Interviewer: The target is a VapC family toxin from a type II toxin-antitoxin system of Maricaulis sp.

Target sequence: MSSCILDASVAVKWFIDDILTPQALRAGREYTCSAPSLILSEVANGLWKYARRGDVSVADCREALSKLPALTVLHSSTDLVADAIDMAVDLDHPVYDCQYLALARQQSRPILSADKRLLSLAHDRLGLETIDLADIEPEVPAP

Starting nanobody, numbered sequentially along the chain: EVQLVESGGGVVQPGGSLRLSCVASRIWSVYLYMAWYRQTPGNQRDWLATISSSGRSYYADSVKGRFTVSRDNAKNTVYLQMNSLRPEDTALYYCRDELFDYWGQGTLVTVSS

Here is the predicted structure of the unmutated complex.
Amino acid sequence: MSSCILDASVAVKWFIDDILTPQALRAGREYTCSAPSLILSEVANGLWKYARRGDVSVADCREALSKLPALTVLHSSTDLVADAIDMAVDLDHPVYDCQYLALARQQSRPILSADKRLLSLAHDRLGLETIDLADIEPEVPAP
Amino acid sequence: EVQLVESGGGVVQPGGSLRLSCVASRIWSVYLYMAWYRQTPGNQRDWLATISSSGRSYYADSVKGRFTVSRDNAKNTVYLQMNSLRPEDTALYYCRDELFDYWGQGTLVTVSS
Repeated sequence: MSSCILDASVAVKWFIDDILTPQALRAGREYTCSAPSLILSEVANGLWKYARRGDVSVADCREALSKLPALTVLHSSTDLVADAIDMAVDLDHPVYDCQYLALARQQSRPILSADKRLLSLAHDRLGLETIDLADIEPEVPAP
Repeated sequence: EVQLVESGGGVVQPGGSLRLSCVASRIWSVYLYMAWYRQTPGNQRDWLATISSSGRSYYADSVKGRFTVSRDNAKNTVYLQMNSLRPEDTALYYCRDELFDYWGQGTLVTVSS
């Protein structure tokens, strides 16, 4: 059984159809996924961008957010922010991403993301193990 | 909790057609990938077809060209149109929510002379 820390770039793909949604579905089955509780707000904001365009309803957004804790173990941001702010200052990088990085370092778990800049930061600056969502086998057969 | 209910199964002669339906208990974009499977006694469930919420579809080689998956999101319904049916298509047919791994109870299709 494998574990990872994932970010909102992956989690949004569970609820919004994307070219990488098959990979996100596989990740949900193959990993015990964890994230800072901040991910709830980040996913909510991601869904809001689709809702304001009329692509999803508010009811769909509420349902997605209610289901997110069933797909990933949430860790309190209050246990992460001290490490996250230290990391943000050291890396000159926004504290939001650093909550994910701090959790990954604290748990000794890889970061799973679709955001190549976050993956590069994690690997190159912090020596963390990374998993690019694009490299995961999709849940459904390729066409 | 989502409930999936299949219907449309029955007895049909070889070469015939059937359309199966799967109704979900609530409207949801989270049903991004809905799939059809079938099972014969003593065997694992075999994947047949998958459809995304945007209508992109995928098929197992054994049914490609004969089966078509479609969906009507306004009715919370996914369909499987089965054409050119063969006796080996006789099975219990299930729909599945790929994200949350919900299954229906199944609908029986019998293809016999």

Designer: All the structures and binding outcomes here come from computation, and none is a measurement.

Interviewer: What does D101Y, in the binder's CDR3, do?

Designer: Predicted affinity increases, and this mutant becomes the baseline. D101 forms a salt bridge with the target's R29. The tyrosine instead lies against R29 and hydrogen-bonds to the target's E139. The binder's E98 loses a backbone hydrogen bond to R29, but the binder's R96 no longer sits close to that like charge. The new contacts and reduced repulsion may together outweigh the lost bonds.

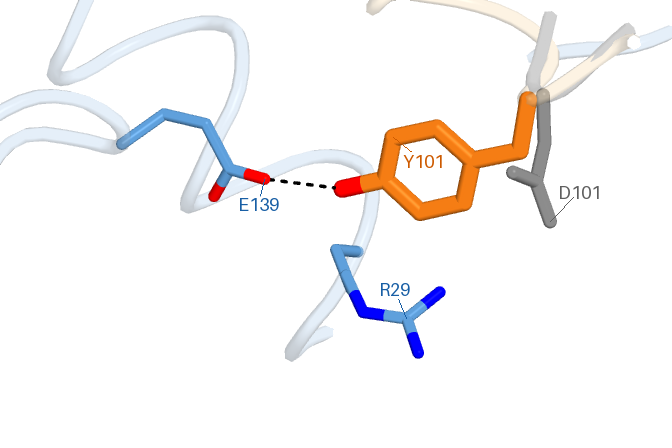
D101Y beside the target's R29 and E139, with the old side chain in gray, the new one in orange and target residues in blue. Only one of the repeated predictions is pictured each time, with dashes for its possible hydrogen bonds; the discussion ignores those that don't recur across predictions.

Interviewer: And Y31F, in CDR1?

Designer: It is predicted to be deleterious. Neither ring touches the target consistently, but neighboring binder residues lose contacts: R26 its salt bridge to the target's E63, V30 its contact with F15, and L32 its contact with D17. Removing the hydroxyl may shift the loop indirectly.

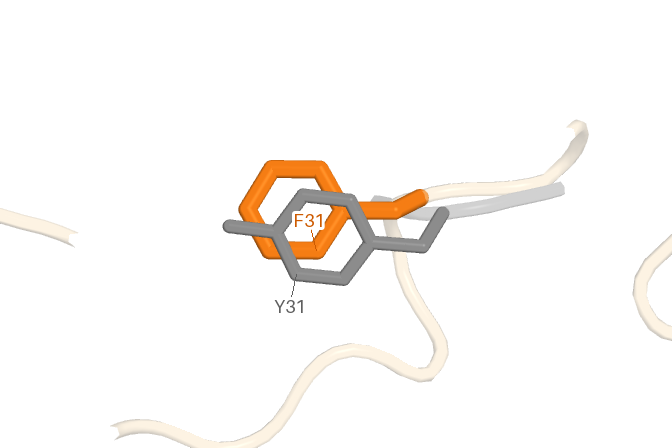
Y31F, with no target residue near enough to be drawn.

Interviewer: What about E98L, in CDR3?

Designer: The prediction is neutral, so E98 stays. Leucine removes a negative charge near the target's E139, but it only grazes that residue, L25 and V140. It may bury too little surface here to matter.

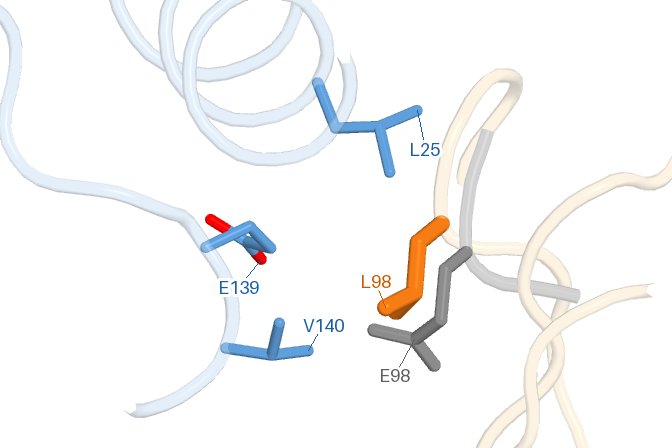
E98L with the target's L25, E139 and V140.

Interviewer: How does S54R, in CDR2, fare?

Designer: Computed binding goes down. Serine hydrogen-bonds to the target's D17, while arginine merely rests against it, forming no salt bridge despite the opposite charges. The binder's R26, V30 and T50 also lose their contacts with the target's E63, F15 and V140, respectively. A short, well-placed hydroxyl seems to suit this spot better.

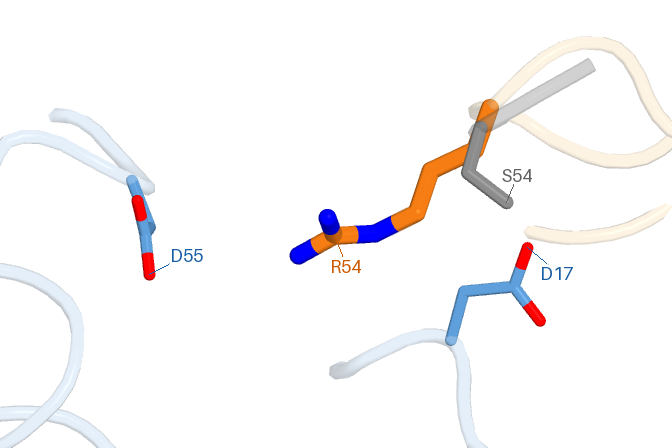
S54R with the target's D17 and D55.

Interviewer: What happens with V30S and Y33W together in CDR1?

Designer: The pair comes out ahead in the prediction and is carried forward. Position 30 trades a hydrophobic contact with the target's F15 for a hydrogen bond to D60. W33 covers the target's T21, P22 and L25, as tyrosine does, with a larger ring.

The loop also appears to resettle. The binder's Y31 now lies against the target's F15, E63 and A64, while the binder's L32 leaves F15 and I16, and its R26 loses the salt bridge to E63. Neither mutation is tested alone, so the credit belongs to the pair.

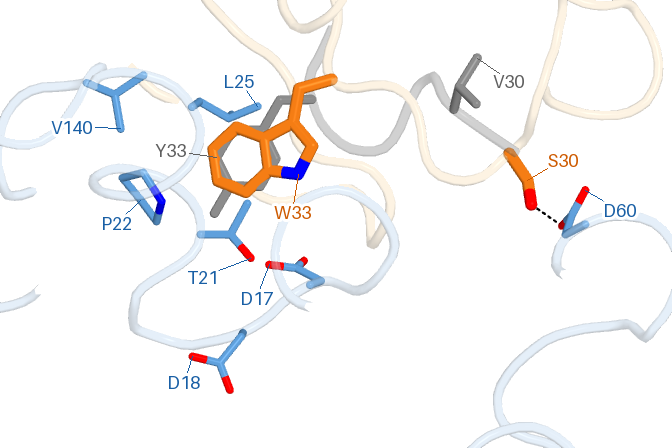
V30S and Y33W with target residues including T21, P22, L25 and D60.

Interviewer: And S52H with Y58F, both in CDR2?

Designer: Predicted affinity decreases sharply, and the binder can no longer be placed reliably on the target. In the baseline, S52 hydrogen-bonds to the target's D17 and Y58 touches V140. Histidine may be too bulky for the serine's place, but the loss of the tyrosine hydroxyl could also contribute.

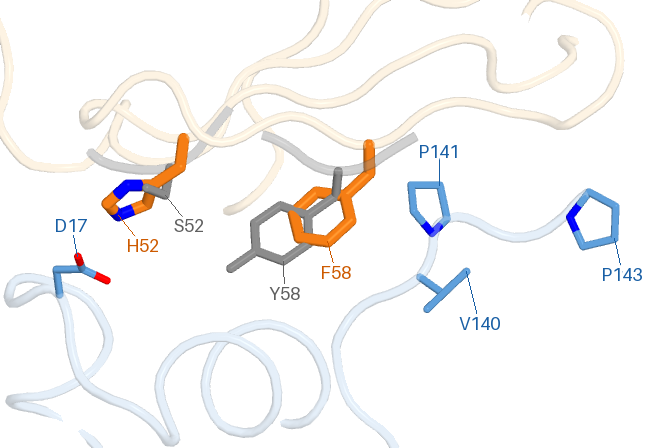
S52H and Y58F with the target's D17, V140, P141 and P143.

Interviewer: What about S53K with Y58R, in the same loop?

Designer: They are expected to hurt badly, leaving no trustworthy binding arrangement. S53 only brushes the target's D17, while Y58 rests on the hydrophobic V140. Long, charged side chains may suit one or both places poorly, but their effects cannot be separated.

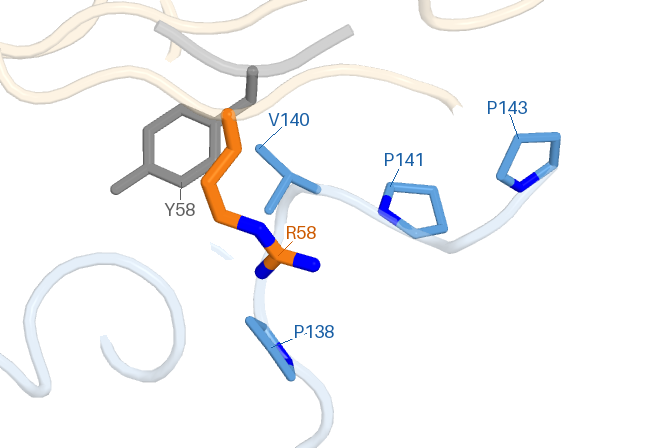
Y58R, from the S53K and Y58R mutant, with the target's P138, V140, P141 and P143.

Interviewer: What does Y31F do on the current baseline?

Designer: This time it is predicted to be neutral, and tyrosine stays. Phenylalanine keeps the contacts with the target's F15, E63 and A64, giving up the hydrogen bond to E63. The ring seems to do most of the work here. The same mutation can fare differently once its neighbors change.

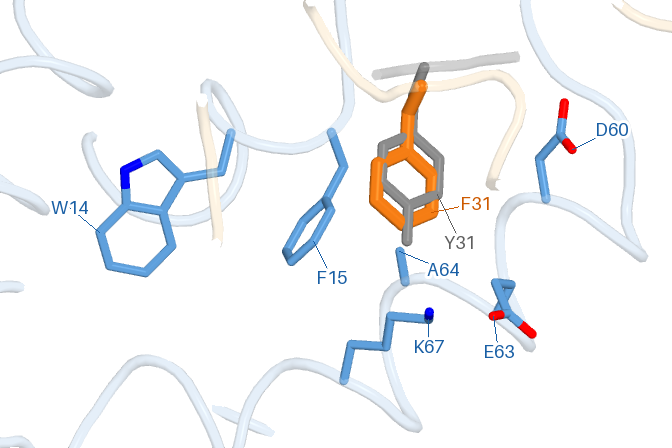
Y31F with target residues including F15, E63 and A64.

Interviewer: And S52R, in CDR2?

Designer: Computed binding goes down steeply, and the complex becomes too uncertain to read new contacts from. This mutation alone removes the serine that hydrogen-bonds to the target's D17. Arginine complements that charge in principle, so its length and bulk are the likelier problem.

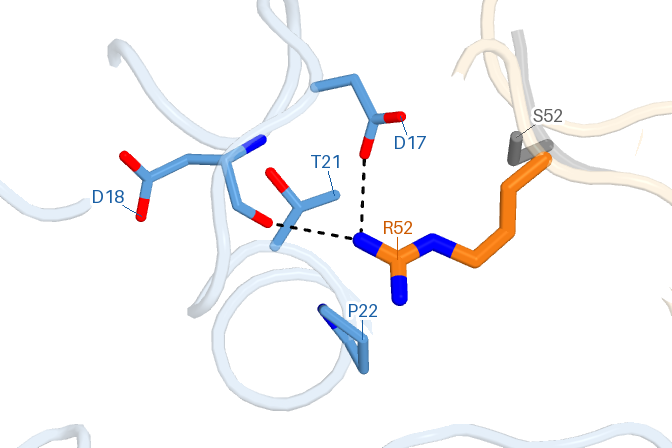
S52R with the target's D17, D18, T21 and P22.

Interviewer: How about S53N in CDR2 with F100H in CDR3?

Designer: That mutant comes out far behind in the prediction, with no dependable placement. S53 has only a marginal contact with the target's D17, whereas F100 lies against K67 and L71. A smaller, more polar ring could weaken that packing, though the asparagine may also be responsible.

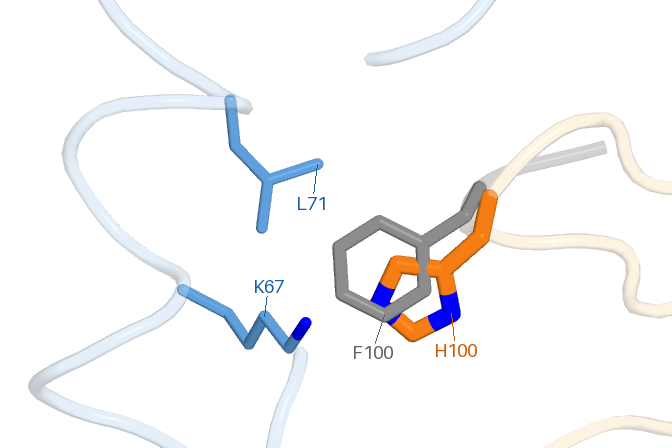
F100H near the target's K67 and L71, with the S53N and F100H mutant laid onto the baseline's pose.

Interviewer: What about Y58V in CDR2 with L99Y in CDR3?

Designer: The combination is predicted to be strongly deleterious, and it yields no convincing complex. L99 nestles among the target's W14, F15, L25 and L71, and Y58 touches V140. Tyrosine might crowd the first site, and valine might fall short of the second.

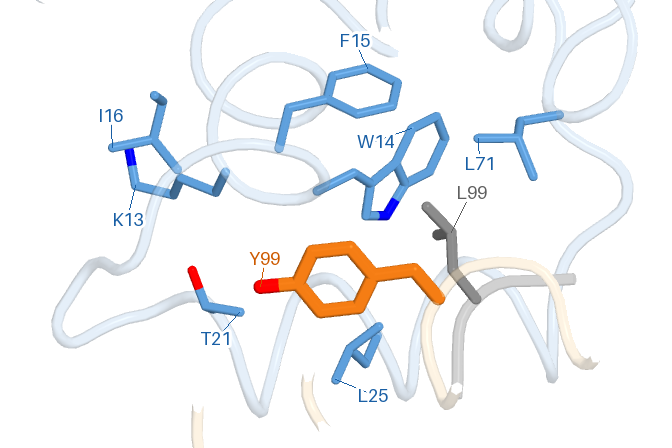
L99Y, from the Y58V and L99Y mutant, with target residues including W14, F15, L25 and L71.

Interviewer: And L99Y alone?

Designer: Predicted affinity again decreases sharply, with the binder's position unresolved. This mutation is therefore enough to account for the previous result, and Y58V remains unjudged. The target's hydrophobic patch of W14, F15, L25 and L71 apparently fits leucine better than a longer, rigid ring with a polar tip.

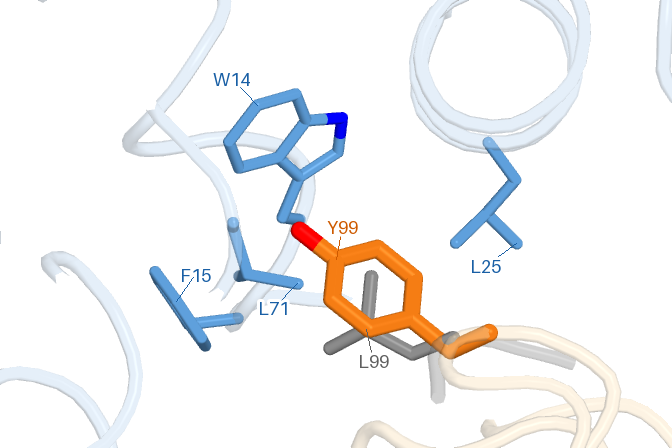
L99Y with the target's W14, F15, L25 and L71.

Interviewer: What does Y101D, restoring the starting residue in CDR3, do?

Designer: Computed binding is about unchanged, and Y101 stays. Here the tyrosine lies against the target's R29 and hydrogen-bonds to the backbone of L25 and R29. Aspartate replaces this with a salt bridge to R29, which the binder's R96 now also touches. The two arrangements seem comparable, so tyrosine's earlier advantage may depend on its surroundings.

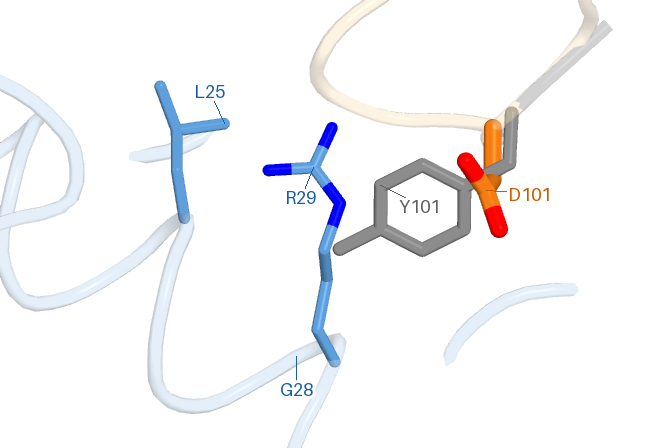
Y101D with the target's L25, G28 and R29.

Interviewer: And S29A in CDR1 with F100Y in CDR3?

Designer: Together they are neutral in the prediction and are not kept. Alanine loses the serine's hydrogen bond to the target's E63 and only skims D60 and E63, while the binder's Y31 gains contact with D60. Y100 keeps the packing against the target's K67 and L71. Both mutations look tolerable, although opposing effects could cancel.

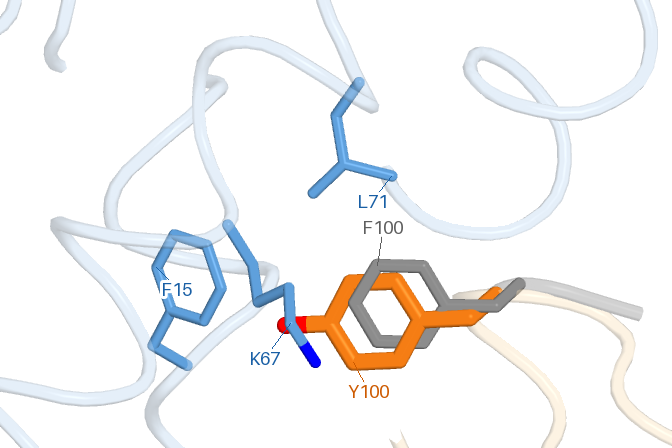
F100Y, from the S29A and F100Y mutant, with the target's F15, K67 and L71.

Interviewer: What happens with Y31M in CDR1 and S52R in CDR2?

Designer: They are expected to hurt greatly, and no reliable complex emerges. The mutant removes both the ring against the target's F15, E63 and A64 and the serine bonded to D17. Since S52R does comparable damage alone, this says little about methionine at 31.

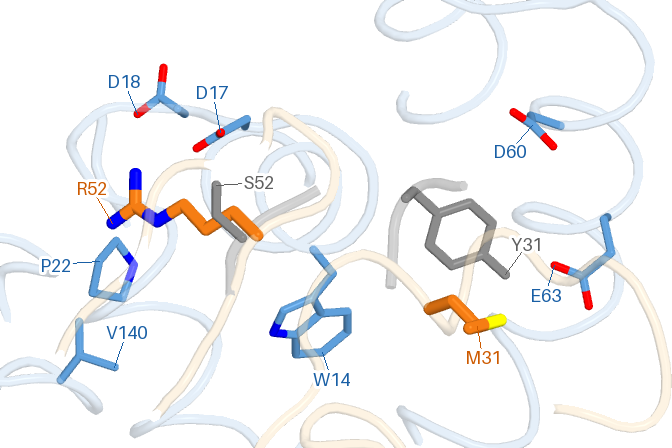
Y31M and S52R near target residues including D17, D60 and E63, with the mutant laid onto the baseline's pose.

Interviewer: How about E98L with Y101N, both in CDR3?

Designer: Predicted affinity increases greatly, making this the new baseline. L98 removes the like charge near the target's E139 and now settles against L25 and V140. N101 keeps contact with the target's R29, without the tyrosine's hydrogen bonds to the backbone. Elsewhere, the binder's R96 gains contact with E139, its W33 with D17, and its framework W47 with V140, which the binder's Y58 leaves.

E98L alone is neutral on an earlier baseline, and Y101N is never tested alone. The smaller residue at 101 may let the leucine seat properly, but that is an inference, and CDR1 has also changed in between.

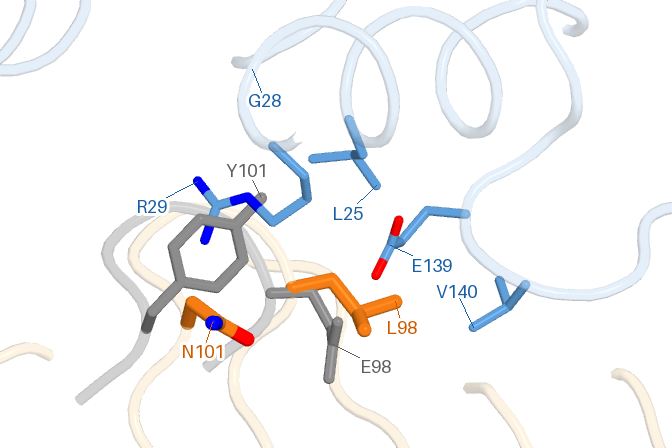
E98L and Y101N with the target's L25, G28, R29, E139 and V140.

Interviewer: And S30I in CDR1 with N101Q in CDR3?

Designer: Computed binding goes down by a large margin. Isoleucine touches the target's D60 but cannot make the serine's hydrogen bond, while glutamine still lies against R29. The binder's W33 and Y58 gain contact with the target's V140 as W47 loses it. Y58 also leaves the target's P143, and R96 leaves E139. A hydrophobic group against a carboxylate is a plausible cost, but the longer amide could also be disturbing the fit.

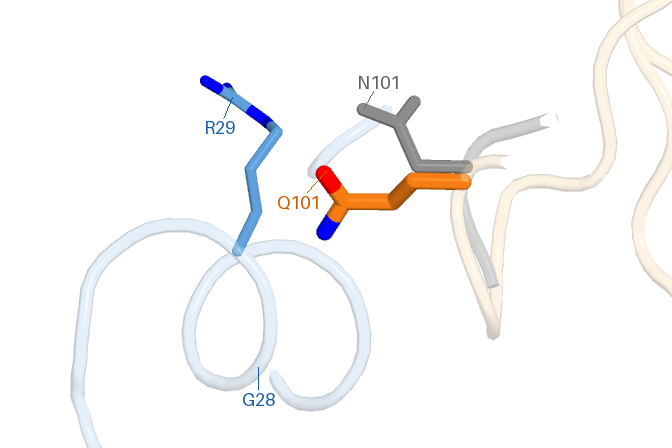
N101Q, from the S30I and N101Q mutant, with the target's G28 and R29.

Interviewer: What about S29G in CDR1 with L99Y in CDR3?

Designer: This mutant comes out far behind in the prediction. Y99 still reaches the target's W14, L25 and L71, but loses leucine's contact with F15 and its backbone hydrogen bond to R29. Glycine gives up a faint contact with the target's E63, and the binder's Y31 leaves A64. Given its earlier result alone, L99Y is the likelier cause, though glycine could also loosen CDR1.

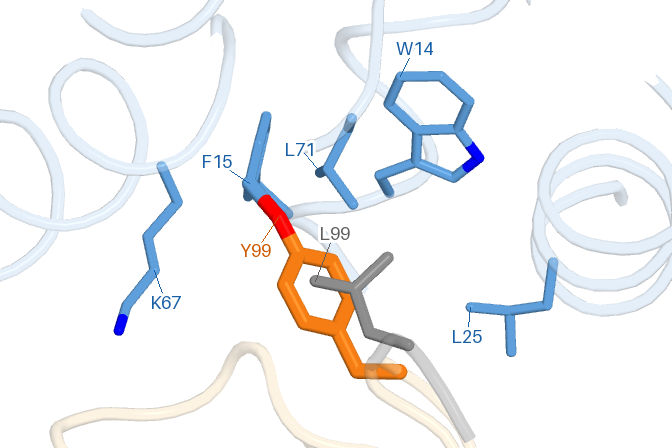
L99Y, from the S29G and L99Y mutant, with the target's W14, F15, L25, K67 and L71.

Interviewer: Which design comes out best overall?

Designer: The one from the E98L and Y101N mutant. Relative to the start it carries V30S, Y33W, E98L and D101N. Its predicted binding is far better, and its interface is modelled with confidence.

Final sequence: EVQLVESGGGVVQPGGSLRLSCVASRIWSSYLWMAWYRQTPGNQRDWLATISSSGRSYYADSVKGRFTVSRDNAKNTVYLQMNSLRPEDTALYYCRDLLFNYWGQGTLVTVSS

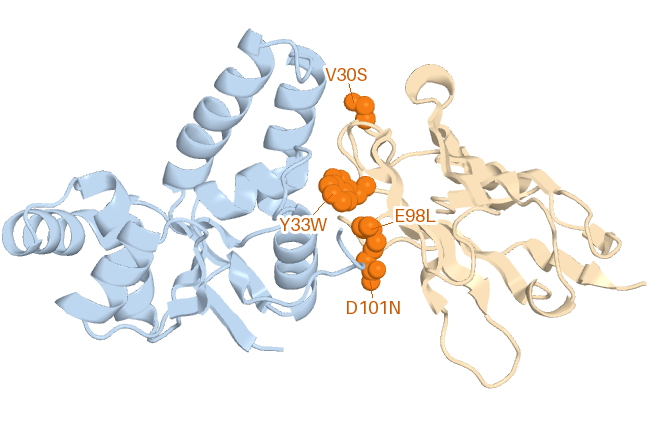
The final complex, with the target in pale blue, the binder in pale orange and side chains that differ from the start as orange spheres.

Interviewer: What does this target want from a binder?

Designer: The predictions favor hydrophobic packing on its helices, with short polar side chains nearby. In CDR3, that means leucine at 99 against the target's W14, F15, L25 and L71, and phenylalanine or tyrosine at 100 against K67 and L71. Leucine at 98, against L25 and V140, is favored together with asparagine at 101 beside R29. In the final model, the binder's R96 also forms a salt bridge with the target's E139.

In CDR1, they favor an aromatic ring at 31 against the target's F15, E63 and A64, and serine at 30, bonded to D60, paired with tryptophan at 33 over T21, P22 and L25.

In CDR2, they favor small hydrogen-bonding serines at 52 and 54 facing the target's D17, which the binder's S53 and R56 also engage. The binder's W47, T50 and Y58 cover the target's tail at V140, P141 and P143.

They disfavor tyrosine at 99 and arginine at 52 or 54, even with an acidic residue close by. Replacing Y58, enlarging S53 and the changes S30I, N101Q and F100H also call for caution, though each comes out behind only alongside another mutation.